The surface of Gp7 that this nanobody covers is largely helical, mixing charged side chains with hydrophobic ones and extending to the end of the target chain. All structures here are computer models, and every effect on binding is predicted from them rather than measured.

The Gp7 sequence: MKGEAWFNVDAERMRRDLYIGTFAPTPRTQLDELAAEYHERCEAYDRLVCTGPIIHGSIMPATAHELRLIGRNARAVLRELAERAAMLGYSSRQLTKAIQENA

The starting nanobody: QVQLVESGGGLVQAGGSLRLSCAASGRTSRIRVMGWFRQAPGKEREFVAAIIWRIGSTYYADSVKGRFTISRDNAKNTVYLQMNSLKPEDTAVYYCAASVFDIEHFIENPEDNYWGQGTQVTVSS

Backbone model:
């Protein structure tokens, strides 16, 4: 049985991390905030441009034009958030995984 | 968080038809796209068809246009692939996939999709 929380590091782990280039665990708050921002921005834009029915709390596009608009927006948001995630040290895969987990 | 279960695969003679089903369960409210990929022995997994979840707009690979039809049943959270005029080159494992991202991401970044376990389709001469 593992007796210790390996991710709750103490001073000994921090000292070792300084020397070998490993990190103290960074809170996932920043990554999780980006993931939530993806869904919030996409949902807000969909409400702005779509005129279709509301299904399970989400407004649907009524036309091919509306569908293209919400798709373009979702791609642009993801691209921007991936750049911001990279500035924080996260890979694009970490971001898309967080977005999936926030679903 | 999302589970996809395929069914309907099997053995069929060239020119025949099959209908595949994929039932989605779990946290499905943010799914934007569902669809199908396939992988033939020794080949890369390739896109087959997609439907924009709940609104019904459809997309097809050129190799299947006019022969395959994707559709949905929102009440059952299920998508279907009707495959007509089957050819031996359609032989593959067919995988259901779903995404919270847009259609371009669904096709170009398959690692970010939810995946079913696959169902074998074999088309004999």
């Amino acid at each position: 049985m593992k007796g210790e929380a390996w991710f709750n590091v103490d001073a000994e782990r921090m000292r070792r991390d300084l020397y070998i280039g490993t990190f103290a665990p960074t809170p996932r708050t920043q990554l999780d905030e980006l993931a939530a921002e993806y869904h919030e921005r996409c949902e807000a834009y969909d409400r702005l441009v779509c005129t279709g029915p509301i299904i399970h709390g989400s407004i649907m596009p009524a036309t091919a034009h509306e569908l293209r608009l919400i798709g373009r927006n979702a791609r642009a948001v993801l691209r921007e958030l991936a750049e911001r995630a990279a500035m924080l040290g996260y890979s694009s895969r970490q971001l898309t995984k967080a977005i999936q987990e926030n679903a | 968080q999302v589970q996809l279960v395929e069914s309907g695969g099997g053995l069929v003679q060239a020119g025949g038809s099959l209908r595949l089903s994929c039932a989605a369960s779990g946290r499905t409210s943010r799914i934007r796209v569902m669809g199908w990929f396939r992988q033939a022995p020794g080949k890369e997994r390739e896109f087959v068809a997609a439907i924009i979840w709940r609104i019904g707009s459809t997309y097809y690979a050129d190799s299947v246009k006019g022969r395959f039809t994707i559709s949905r049943d929102n009440a059952k959270n299920t998508v279907y692939l009707q495959m007509n005029s089957l050819k031996p080159e359609d032989t593959a494992v067919y995988y259901c996939a779903a995404s919270v991202f847009d259609i371009e991401h669904f096709i170009e970044n398959p690692e970010d999709n939810y995946w079913g376990q696959g169902t074998q389709v074999t088309v004999s001469s």

Residues are numbered sequentially along each chain, not by an antibody scheme. Each candidate makes a replacement in the working design, the best nanobody so far.

The first candidate changes Ser57 to Ile in CDR2, and predicted binding is about the same. Serine only grazes the target's Leu67, whereas isoleucine rests against both Ala64 and Leu67. The added nonpolar contact brings no clear advantage here, so serine stays.

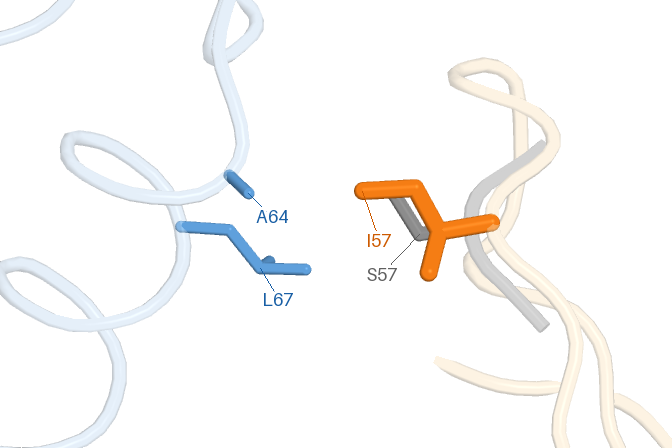
Ser57 to Ile beside Gp7's Ala64 and Leu67, with the old side chain gray, the new one orange and target residues blue. These views use one predicted model apiece and draw its polar contacts as dashes; a bond that most other predictions lack is treated as absent in the text.

Arg30 to Ser, in CDR1, is predicted to weaken binding. Arginine forms a salt bridge with Gp7's Glu43, hydrogen-bonds to Asn102 and lies against His39 and Ala103. Serine is probably too short to span these partners, although this candidate cannot be placed reliably on the target.

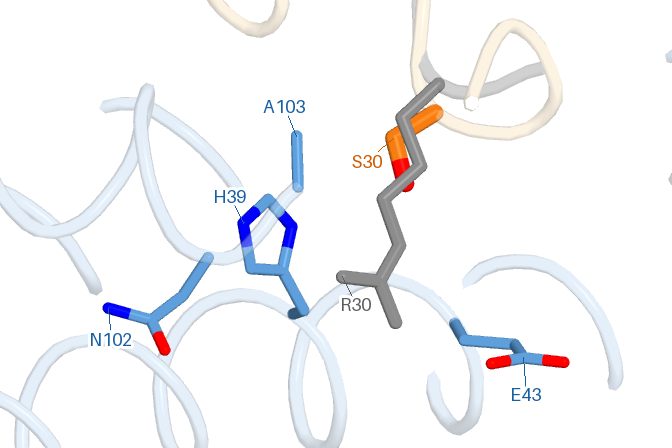
Arg30 to Ser, with Gp7's His39, Glu43, Asn102 and Ala103.

Also in CDR1, Arg32 to Leu gives a much poorer predicted binder. Arginine pairs with the target's Asp46, and leucine has no charge to offer that carboxylate. Losing the salt bridge is the likely cause, but the model leaves leucine's own contacts uncertain.

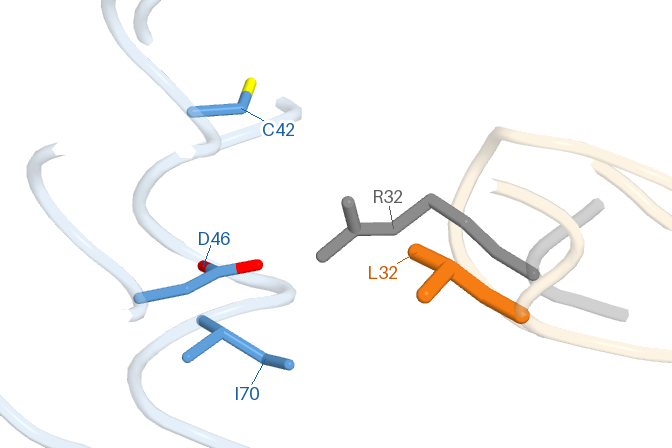
Arg32 to Leu near Gp7's Cys42, Asp46 and Ile70.

With Val100 to Phe in CDR3, predicted binding is much stronger. Valine only brushes Gp7's Tyr38, Ile99, Gln100 and Ala103. Phenylalanine packs against the target's His39, Gln100 and Ala103, and its backbone hydrogen-bonds to Tyr38. The ring appears to fill space that valine leaves empty, outweighing lost packing of the nanobody's Ile55 on target Pro61 and its Glu104 on target Arg75. This candidate becomes the working design.

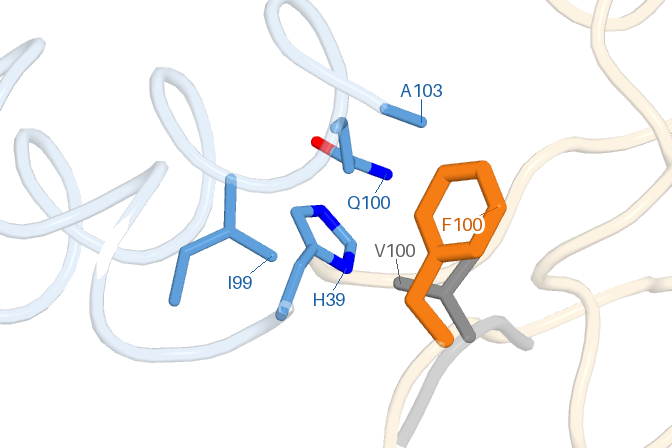
Val100 to Phe among Gp7's His39, Ile99, Gln100 and Ala103.

Further along CDR3, Glu104 to Gln leaves predicted binding essentially unchanged. A salt bridge with Gp7's Arg75 gives way to a hydrogen bond and packing with the same residue. A neutral side chain of similar length seems an adequate substitute, but the working design keeps glutamate.

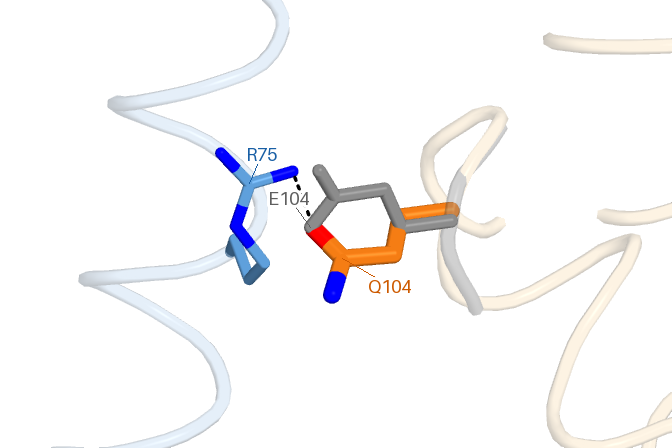
Glu104 to Gln beside Gp7's Arg75.

At the same position, Glu104 to Asp is predicted to weaken binding greatly. The salt bridge with target Arg75 survives, and the nanobody's Arg54 and Ile55 gain packing on Gp7's Met60 and Pro61, respectively. These contacts do not explain the loss. Since glutamine is tolerated, reach may matter more than charge.

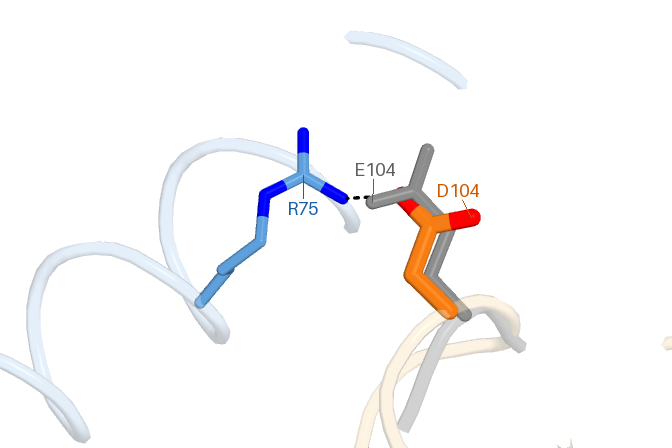
Glu104 to Asp beside Gp7's Arg75.

The candidate carrying Phe101 to Val in CDR3 is predicted to bind far worse. Phenylalanine sits among the target's Tyr38, Leu78, Thr96 and Ile99. Valine keeps most of these neighbours and adds Gln100, but trades packing on Tyr38 for a backbone hydrogen bond. Other contacts form and break, with the nanobody's Phe100 leaving target His39 and its Asp112 losing a hydrogen bond to Thr96. This mostly hydrophobic patch probably needs more bulk than valine supplies.

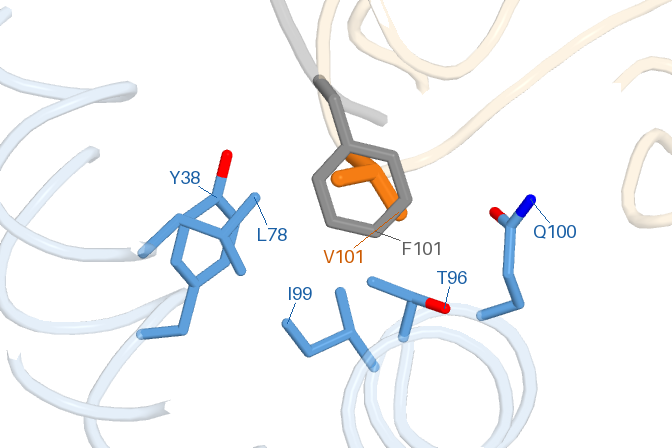
Phe101 to Val among Gp7's Tyr38, Leu78, Thr96, Ile99 and Gln100.

Next door, Asp102 to Leu makes predicted binding much weaker. Aspartate's salt bridge with Gp7's Arg75 disappears, while leucine settles against Cys42 and Ala74 and hydrogen-bonds through its backbone to Tyr38. The nanobody shifts, and its Phe100 loses contacts with target Tyr38 and His39. The new nonpolar packing apparently cannot repay these losses.

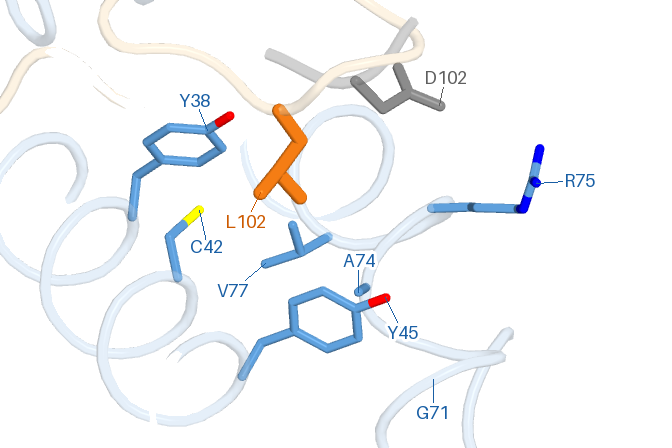
Asp102 to Leu, with Gp7's Tyr38, Cys42, Ala74 and Arg75.

Back in CDR1, Arg30 to His yields a far poorer predicted binder. In the working design, arginine lies along Gp7's His39, Glu43 and Ala103 and pairs with Glu43's charge. Histidine, shorter and mostly neutral, is unlikely to reproduce this, and no dependable arrangement of the complex emerges.

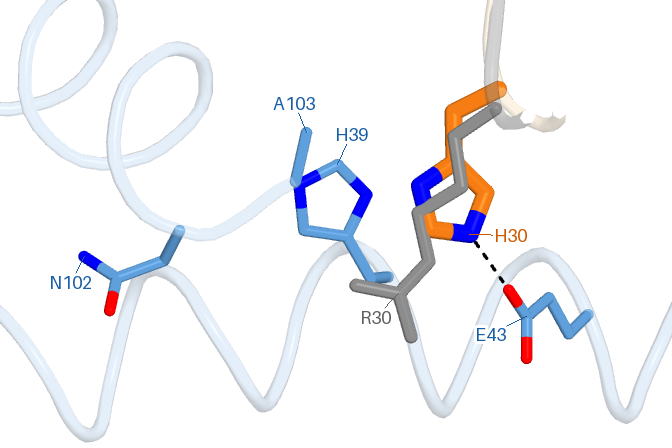
Arg30 to His, with Gp7's His39, Glu43, Asn102 and Ala103.

Tyr114 to Ala, at the end of CDR3, is predicted to weaken binding. The tyrosine leans on target Gln100, which alanine scarcely reaches. The missing ring surface probably costs more than the nanobody's Ile55 gains by meeting Gp7's Pro61.

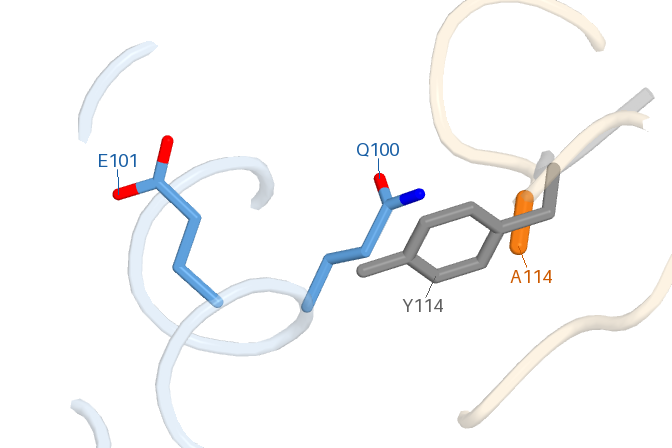
Tyr114 to Ala near Gp7's Gln100 and Glu101.

For the adjacent replacement, Asn113 to Gly, predicted binding is much weaker. Both residues make only glancing contact with target Gln100, and some packing is even gained elsewhere, so the contacts offer no explanation. One possibility is that glycine's flexible backbone loosens CDR3.

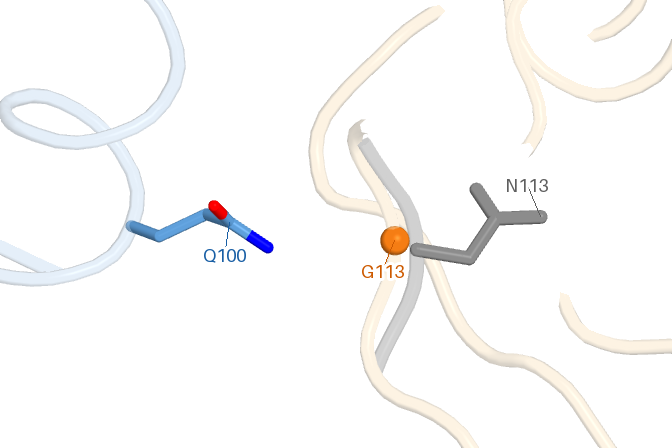
Asn113 to Gly near Gp7's Gln100.

A nanobody with Arg30 to Phe is predicted to bind much worse. The ring offers packing surface but cannot replace arginine's salt bridge with Gp7's Glu43. Its placement is too uncertain to interpret, though the outcome suggests that bulk alone does not serve this position.

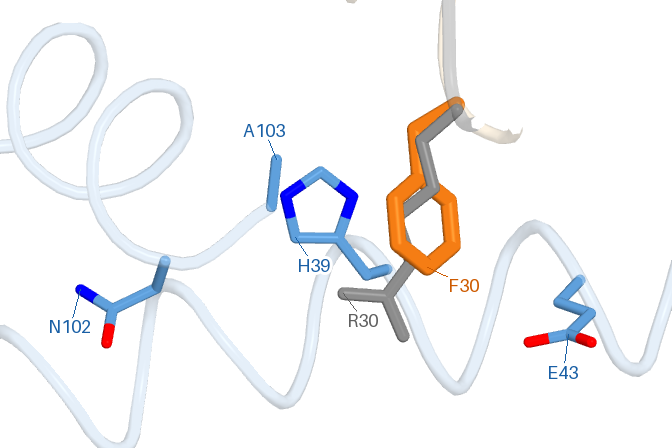
Arg30 to Phe, with Gp7's His39, Glu43, Asn102 and Ala103.

In CDR2, Trp53 to Glu is predicted to weaken binding sharply. Tryptophan just skims the target's Ile59, and glutamate just skims Met60, so direct contacts say little. The nanobody does move on the target, suggesting that the large ring may support the loop's shape or orientation.

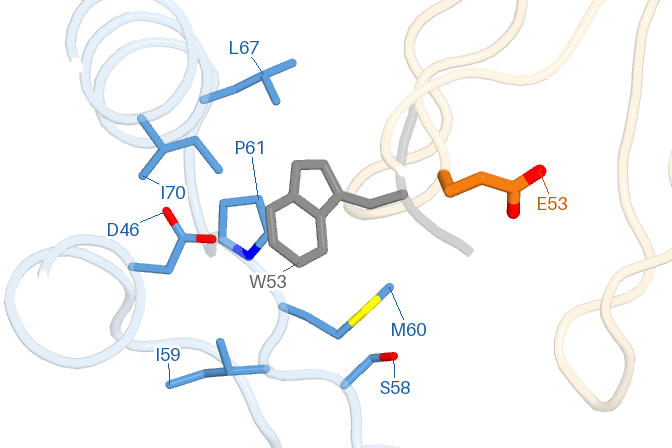
Trp53 to Glu near Gp7's Asp46, Ile59, Met60 and Pro61.

Reversing a CDR3 charge with Glu104 to Arg produces a poorer predicted binder. The new arginine packs against Gp7's Arg75, but neighbouring positive charges replace the salt bridge. Repulsion is the likely cost. The penalty is smaller than with aspartate, consistent with length mattering here.

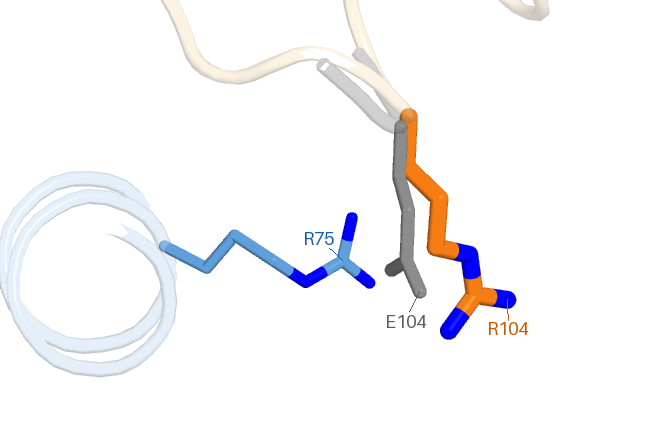
Glu104 to Arg beside Gp7's Arg75.

Predicted binding is far weaker with Arg32 to Ser in CDR1. The salt bridge with target Asp46 can no longer form, and the modelled complex is unreliable. A small polar residue and a hydrophobic one both fare badly here, pointing to a need for arginine's charge and reach.

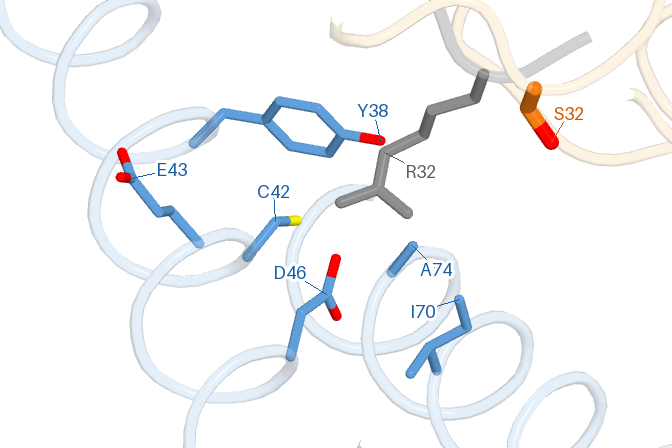
Arg32 to Ser, with Gp7's Tyr38, Cys42, Glu43 and Asp46.

Changing Phe100 to Ile in CDR3 is predicted to weaken binding. Isoleucine contacts Gp7's Ile99 and Gln100, but gives up the packing on His39 and Ala103 and the backbone hydrogen bond to Tyr38, and the nanobody repositions. Together with valine's showing, this suggests that the ring's size and shape matter beyond simple hydrophobicity.

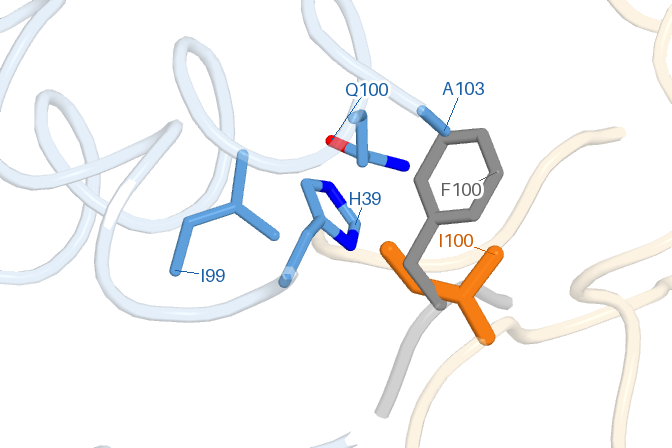
Phe100 to Ile among Gp7's His39, Ile99, Gln100 and Ala103.

Ser57 to Ile, now made in the design carrying Phe100, is predicted to strengthen binding. Serine here rests on target Leu67, and isoleucine extends that contact to Arg68, while the nanobody's Glu104 regains packing on Arg75. A larger nonpolar side chain plausibly suits leucine and the hydrocarbon stem of arginine. The replacement joins the working design, and its earlier neutral result shows that an effect can depend on the surrounding sequence.

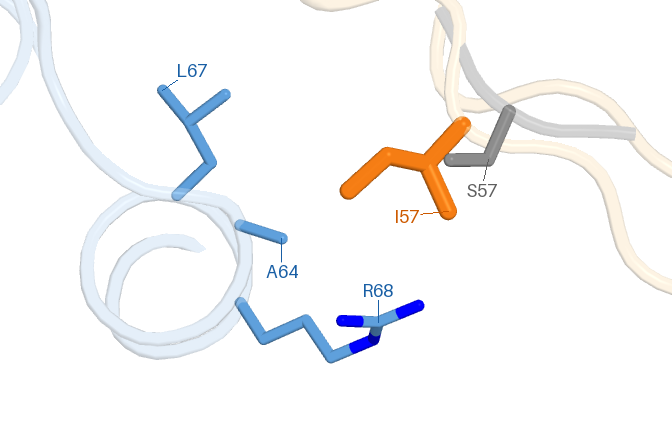
Ser57 to Ile beside Gp7's Ala64, Leu67 and Arg68.

Arg27 to Asp, in CDR1, makes a much poorer predicted binder. Arginine hydrogen-bonds to the backbone of Gp7's Glu101, whereas aspartate merely grazes Ala103. A short carboxylate cannot donate that bond, and it may also be repelled by the acidic end of the target chain.

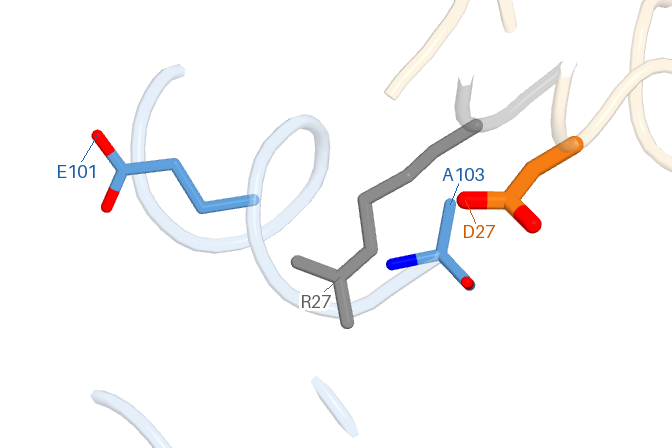
Arg27 to Asp near Gp7's Glu101 and Ala103.

With Asp112 to Met in CDR3, the nanobody is predicted to bind far worse. Aspartate forms a salt bridge with target Arg93, touches and hydrogen-bonds to Thr96, and bonds through its backbone to Gln100. Methionine probably breaks this polar network, although its own position cannot be established.

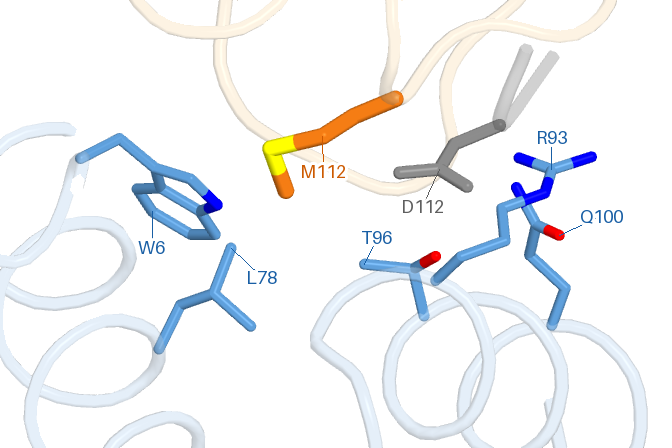
Asp112 to Met, with Gp7's Arg93, Thr96 and Gln100.

The best design overall carries Val100 to Phe and Ser57 to Ile. It is predicted to bind much better than the starting nanobody, and its interface is modelled with confidence.

Its sequence: QVQLVESGGGLVQAGGSLRLSCAASGRTSRIRVMGWFRQAPGKEREFVAAIIWRIGITYYADSVKGRFTISRDNAKNTVYLQMNSLKPEDTAVYYCAASFFDIEHFIENPEDNYWGQGTQVTVSS

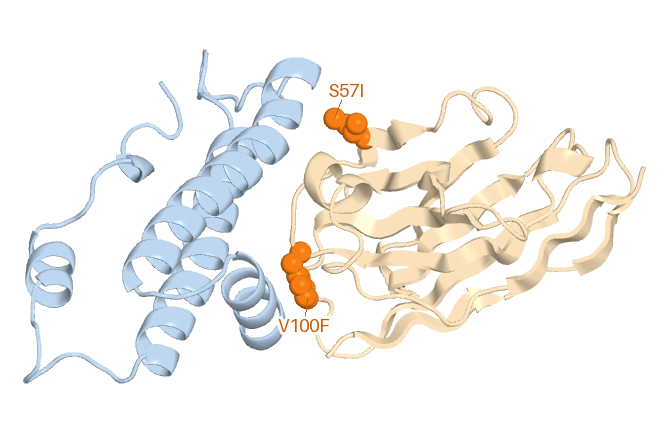
The final complex, with Gp7 pale blue, the nanobody pale orange and its changed side chains, Ile57 and Phe100, as orange spheres.

Against this surface, the predictions favor aromatic rings in CDR3: Phe100 against target His39, Gln100 and Ala103, Phe101 in the patch around Tyr38 and Leu78, and Tyr114 on Gln100. With Phe100 present, they also favor nonpolar Ile57 over Gp7's Leu67 and Arg68.

Around this packing, they favor matched charges and hydrogen bonds. The nanobody's Arg30 and Arg32 meet target Glu43 and Asp46, and its Arg27 reaches the backbone of Glu101. Its Asp102 and Glu104 face target Arg75, and its Asp112 pairs with Arg93. Position 104 accepts glutamine too, but neither shorter aspartate nor positive arginine.

The predictions argue against shrinking the rings, trading the other charged anchors for neutral or opposite charges, and assuming that the nanobody's Trp53 and Asn113 are expendable because they hardly contact Gp7.